# Nanobody substitutions at the surface of a CtsR family regulator

The starting design is a nanobody (VHH) that sits against a CtsR family transcriptional regulator from Eubacteriales, mainly through its CDR3 loop. All structures and binding changes described here are computational predictions, not laboratory measurements.

Target sequence, possibly one domain of the protein: MRSSDIITAFIMEMLESEGGELELKRNELAQHFNVVPSQINYVISSRFTPEMGYLIESKRGGGGYIRIRRVSRTPAAGIMHIINNIGDSLNSFDSQALLKSMEDNGYITDKTRNLMLAAASDTAYSSIPPSLRDKLRASVVKNMLLSLVVK

Starting nanobody: QVQLQESGGGLVQAGGSLRLSCAASGSISSIKAMGWYRQAPGKEREFVAGIFSDGRTNYADSVKGRFTISRDNAKNTVYLQMNSLKPEDTAVYYCAVSRLSAFPGGLRHRPFWDYWGQGTQVTVSS

A model of the two together, with the target as the first chain:
Amino acid sequence: MRSSDIITAFIMEMLESEGGELELKRNELAQHFNVVPSQINYVISSRFTPEMGYLIESKRGGGGYIRIRRVSRTPAAGIMHIINNIGDSLNSFDSQALLKSMEDNGYITDKTRNLMLAAASDTAYSSIPPSLRDKLRASVVKNMLLSLVVK
Amino acid sequence: QVQLQESGGGLVQAGGSLRLSCAASGSISSIKAMGWYRQAPGKEREFVAGIFSDGRTNYADSVKGRFTISRDNAKNTVYLQMNSLKPEDTAVYYCAVSRLSAFPGGLRHRPFWDYWGQGTQVTVSS
């Protein structure tokens, strides 16, 4: 909801201003946003994934830092990286998180994300046995994303 | 909670100098950065200068070489020495502080700053 989105937007804005790399002190961010440190960890792990082109380094204990670096890629190379990291199975929750992250990172518009979500939904697969849906979803999502690159 | 009190504003002739001060009180142990923004009539508030507790500084291009930011950690006070003042420097100057230490370029972005002063008027006559 609002806290996670505000924190995400802040980190993305600061990454841009720092040339694609920054170091965060977990407790300072938590104080800044008036949230618990576990909320910061949640945002980092859910929104700044290696699949979306982020390299995360963290130190537990004393230092309490998180280093985030955005790997520079052309849009096409970024989409291909994402496609290659989709396995043979993709559940509904992970597909929603993936497509939201792609929108947040500027690979697709909100309109395109909503269309892709509909095509990857359990509702769209209601006539497919539940045990087969995740495999189908992975194939459909990969092909939709591939059409953004090669066409 | 942090309270900020600016002082040192006023009227000065072009080419003159002023020194602004901003003292922080309250829950000050977590302050990692202090800085100055300004807002001219009819314009958006803009970054002027910022300084981290470790001494690293950043300046807006329009004031570089003329303004110097410094801080007294013992008094939790930040200063802005403004030399060679121009009429376009006329603005309300706001002190700000942040609990973030890791973002040098972040000083230029308003969401970086946690607490703001009420501002002090600087007027530079020609």

Numbering is sequential along each chain, not by an antibody scheme. Nanobody L100 and F103 cover a largely hydrophobic patch that includes target F10, M14, L22, L24 and L29. Around it, nanobody K32, in CDR1, forms a salt bridge with target E28, while S101, G105, G106 and H109 hydrogen-bond to target glutamates. Nanobody R99 engages target Q31, and P111 and D114 engage target H32. Every substitution below lies in CDR3 unless noted.

## 1. A102→N/P111→D

This pair is predicted to bind better than the start and becomes the running best. Nanobody N102 only grazes target E23, much as alanine did. D111 keeps proline's packing on target F10 and backbone hydrogen bond to H32, but brings a negative charge near E13. These contacts do not explain the gain.

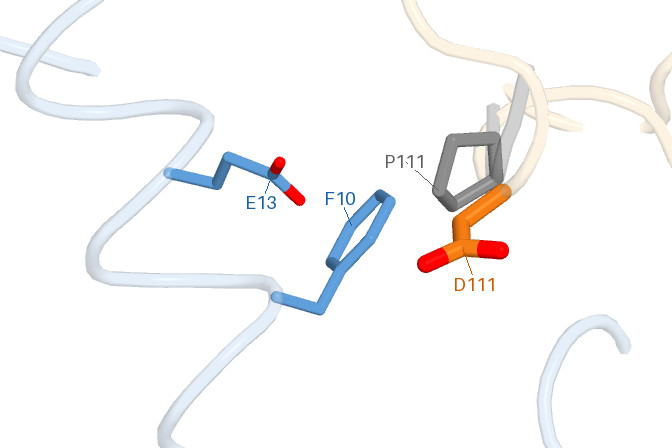
P111→D near target F10 and E13, with the old side chain gray, the new one orange and target residues blue. The close-ups each come from a single predicted structure, whose polar contacts are dashed; only those that persist from model to model count as bonds in the text.

## 2. L100→N/F103→H

The calculation strongly disfavors this pair, which yields no reliable binding pose. Nanobody L100 rested against target F10, E28, L29 and H32, and F103 covered the neighboring hydrophobic surface. Polar replacements plausibly suit this patch poorly, though their effects cannot be separated.

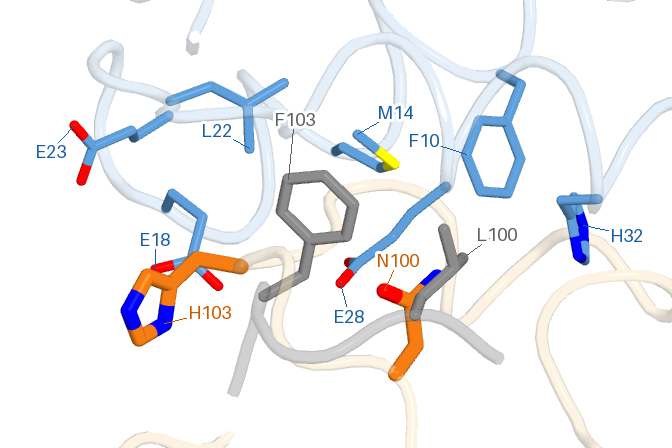
L100→N/F103→H among target F10, M14, L22, E28 and H32.

## 3. G105→R

Predicted affinity increases greatly, and this variant becomes the running best. Nanobody R105 retains the backbone hydrogen bond to target E18 and now packs against that residue, as do F103 and P104; S101 loses a hydrogen bond to target K25. No salt bridge appears, so replacing flexible glycine may help mainly by settling the loop around E18.

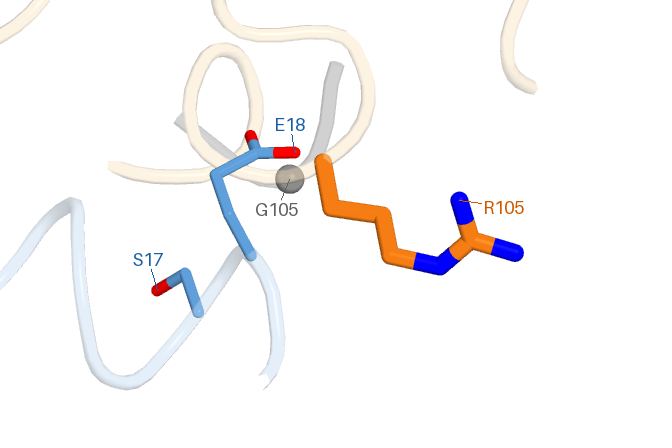
G105→R beside target S17 and E18.

## 4. F112→H

This substitution is predicted to be strongly deleterious. Both side chains make only marginal contact with target F10 and H32, and nanobody R105 even gains packing on target S17. The contacts leave the loss unexplained; phenylalanine may support the loop's own shape.

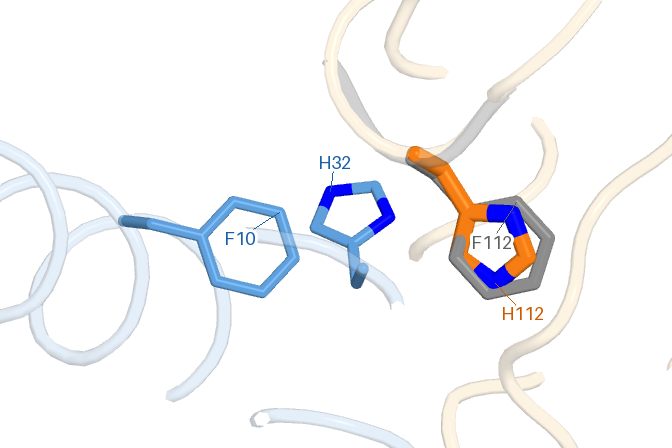
F112→H near target F10 and H32.

## 5. R99→L

The variant is predicted to bind much worse and has no dependable placement on the target. Nanobody R99 lay against target Q31 and hydrogen-bonded to its backbone. Leucine lacks arginine's reach, charge and hydrogen-bonding group, any of which could matter at this polar edge.

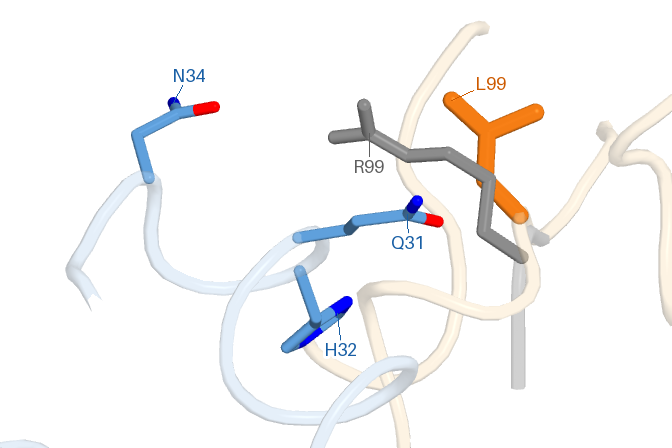
R99→L laid onto the earlier design's pose, near target Q31, H32 and N34.

## 6. S101→E/R105→K

Predicted affinity decreases sharply, and the pose becomes uncertain. Nanobody S101 hydrogen-bonded to target E28 through both backbone and side chain, so a glutamate here would probably crowd and repel that partner. K105 conserves the positive charge beside target E18 and seems the milder change, although it is not tested alone.

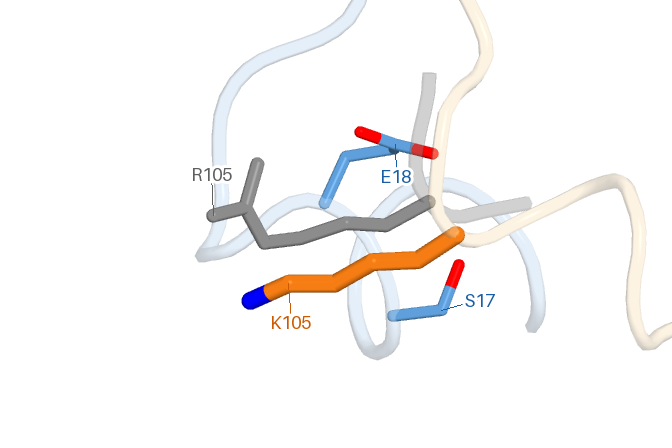
R105→K beside target S17 and E18.

## 7. K32→L

This CDR1 substitution is strongly disfavored by the calculation, with no well-defined complex. Leucine cannot reproduce the salt bridge from nanobody K32 to target E28. Since nothing else is substituted, the result suggests that this charge pair helps anchor the nanobody.

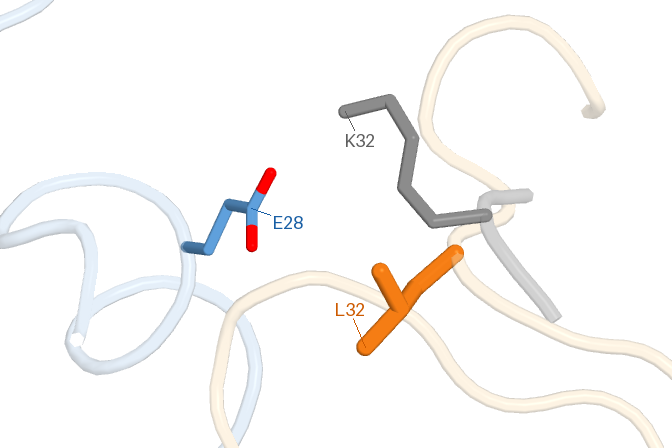
K32→L laid onto the earlier design's pose, beside target E28.

## 8. S101→V/D111→T

Together these are predicted to be highly deleterious, leaving no trustworthy pose. Valine removes the hydroxyl that nanobody S101 offered target E28. Threonine removes the like charge near target E13, but its branched side chain might disturb how position 111 meets F10 and H32. Either could be responsible.

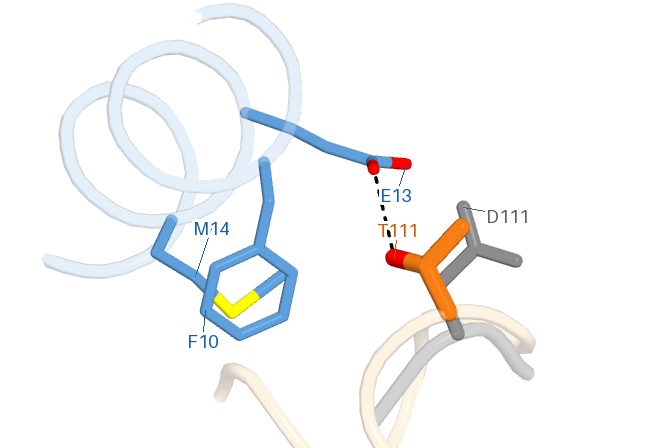
D111→T near target F10, E13 and M14.

## 9. R105→N/D114→N

This pair is predicted to be neutral, so the running best stands. Nanobody N105 keeps the backbone hydrogen bond to target E18 but loses the packing, while N114 preserves aspartate's hydrogen bond and packing with target H32. Nanobody R99 loses its hydrogen bond to target Q31. Unless the effects offset each other, neither that bond nor the charges at 105 and 114 seem essential.

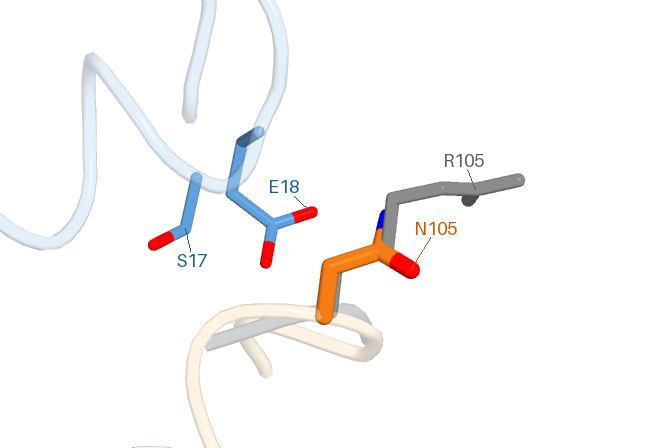
R105→N beside target S17 and E18.

## 10. N102→H/D114→Y

The variant is predicted to bind far worse and cannot be placed with confidence. In the running best, nanobody N102 hydrogen-bonds to the backbone of target E23, and D114 fits against target H32. Bulkier rings may spoil either contact.

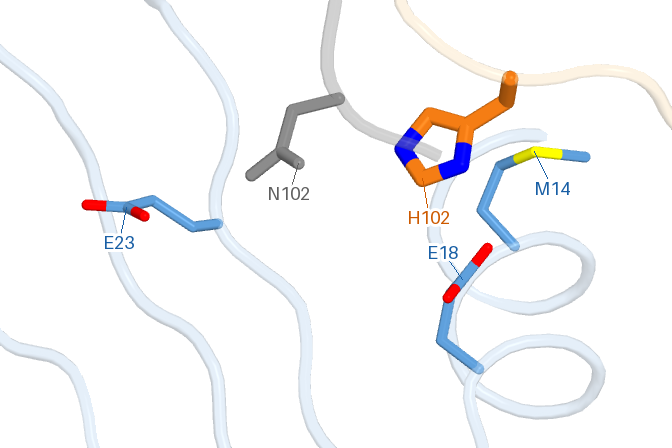
N102→H laid onto the earlier design's pose, near target M14, E18 and E23.

## 11. F103→G/H109→R

The calculation favors this pair, which becomes the running best. Glycine gives up nanobody F103's packing on target M14, E18 and L22, while F112 gains contact with M14. R109 replaces histidine's hydrogen bond to target E13 with a salt bridge, and nanobody D111 no longer lies close to that like charge. Better charge pairing is a plausible cause, though neither substitution is isolated. The ring at 103 appears dispensable in this setting.

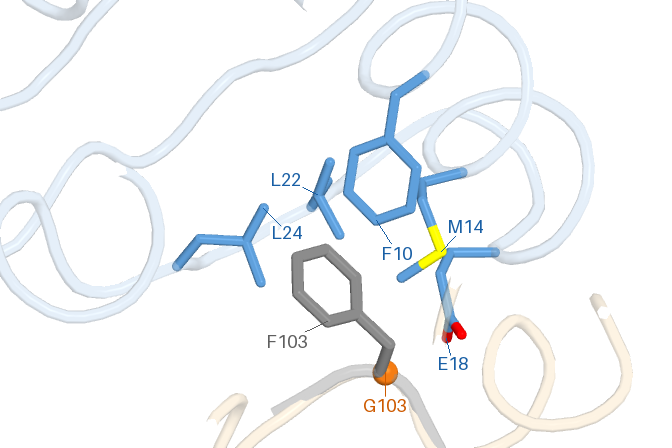
F103→G near target F10, M14, E18, L22 and L24.

## 12. S101→I/N102→T

A large decrease in affinity is predicted, with no reliable pose. Isoleucine cannot supply nanobody S101's side-chain hydrogen bond to target E28, and the shorter threonine may miss the target E23 backbone that N102 reached. Adjacent branched residues could also strain the loop.

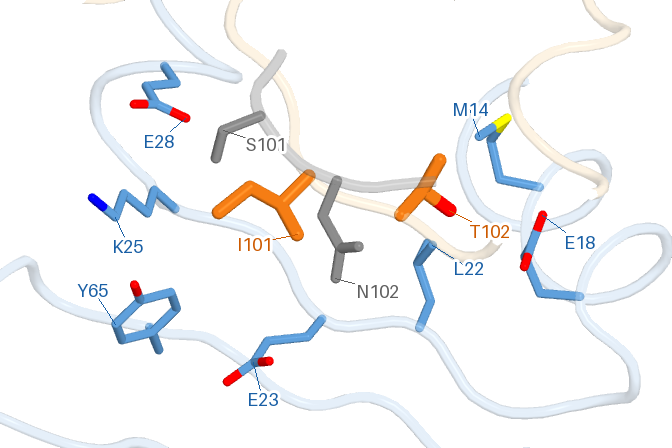
S101→I/N102→T near target L22, E23, K25 and E28.

## 13. L100→I

Predicted affinity is essentially unchanged, and the running best keeps leucine. Nanobody I100 still rests on target E28, L29 and H32 but loses F10, while R109 gains packing on target M14. The site appears to accept another aliphatic side chain of the same size.

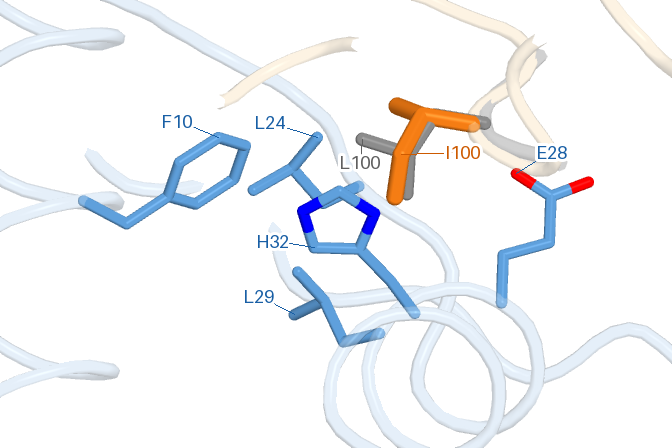
L100→I among target F10, L24, E28, L29 and H32.

## 14. L100→Y/D111→E

This pair is heavily disfavored by the calculation, and no clear pose emerges. Tyrosine may be too large for nanobody L100's place between target F10, L29 and H32. Lengthening D111, which also lies on F10, could bring its charge back toward target E13. The two explanations cannot be distinguished.

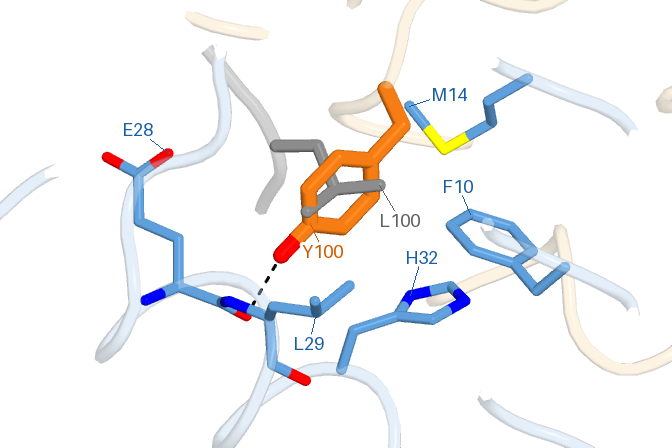
L100→Y among target F10, M14, E28, L29 and H32.

## 15. R99→K/G103→H

Much worse binding is predicted, with an uncertain placement. Lysine retains nanobody R99's charge but not the flat guanidinium group available to target Q31. Histidine adds bulk where G103 barely reached target M14 and E18. Each substitution echoes an unfavorable result, at position 99 in step 5 and with H103 in step 2, so neither can be singled out.

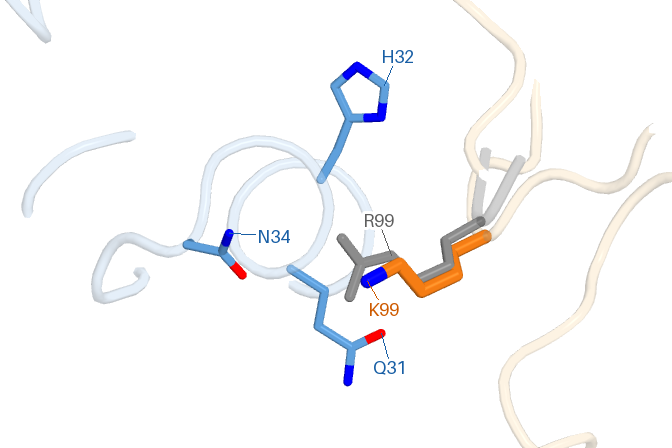
R99→K near target Q31, H32 and N34.

## 16. R109→K/W113→N

These substitutions are predicted to be strongly deleterious. Nanobody K109 preserves the packing and salt bridge with target E13, and N113 loses only tryptophan's slight contact with target H32. Farther away, however, the salt bridge from nanobody K32 to target E28 disappears. Removing tryptophan may unsettle the base of CDR3, though lysine could also contribute.

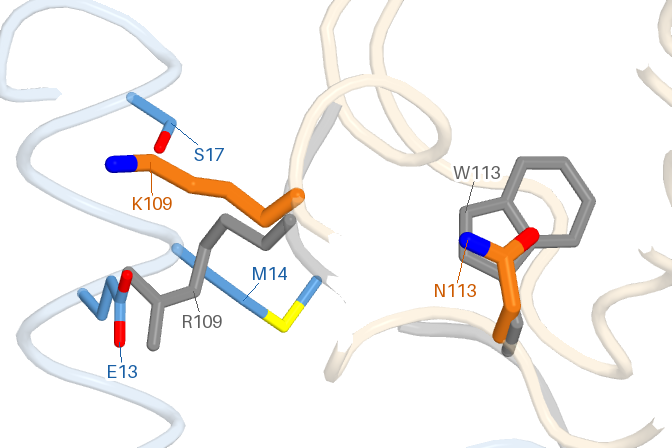
R109→K/W113→N with target E13, M14 and S17.

## 17. S101→T/R109→L

Predicted affinity decreases substantially. Nanobody T101 keeps serine's hydrogen bonds to target E28 and adds packing. L109 lies against target E13, M14 and S17 but forms no salt bridge, and nanobody D111 again approaches E13. The nanobody also loses K32's salt bridge to E28 and P104's packing on E18. Poorer charge pairing may outweigh the added packing, with the share of each substitution unknown.

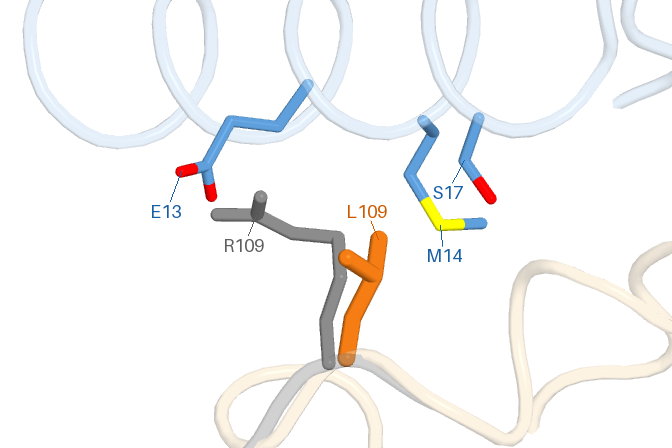
R109→L beside target E13, M14 and S17.

## The best design and what the target favors

The overall best comes from step 11 and carries A102→N/F103→G/G105→R/H109→R/P111→D, accumulated in steps 1, 3 and 11. It is predicted to bind much better than the start, with a confidently modelled interface.

Final nanobody: QVQLQESGGGLVQAGGSLRLSCAASGSISSIKAMGWYRQAPGKEREFVAGIFSDGRTNYADSVKGRFTISRDNAKNTVYLQMNSLKPEDTAVYYCAVSRLSNGPRGLRRRDFWDYWGQGTQVTVSS

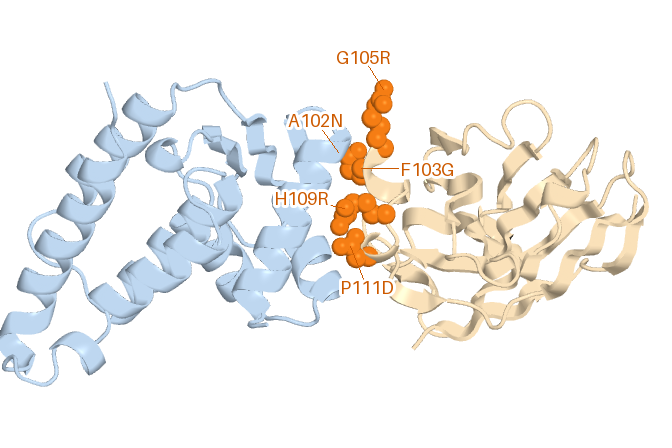
The whole final complex, with the target pale blue, the nanobody pale orange and side chains that differ from the start as orange spheres.

The predictions favor a compact hydrophobic center with polar partners for the surrounding glutamates. Nanobody position 100 suits leucine or isoleucine against target L29 and H32. Target E28 is best served by K32 and a small hydroxyl residue at 101; every variant replacing S101 is disfavored, although always alongside another substitution. Target E13 pairs with R109, favored together with G103. Target E18 takes backbone hydrogen bonds from positions 105 and 106, with arginine preferred over glycine at 105 and asparagine apparently tolerated.

At the edges, the calculation favors keeping R99 against target Q31, N102 at the E23 backbone, and aspartate or asparagine at 114 against H32. It argues against losing the K32 salt bridge or replacing F112 with histidine. Paired substitutions also suggest, less firmly, avoiding polar or oversized side chains at 100, acidic or hydrophobic ones at 101, histidine at 103, and the loss of W113, even though that residue scarcely meets the target.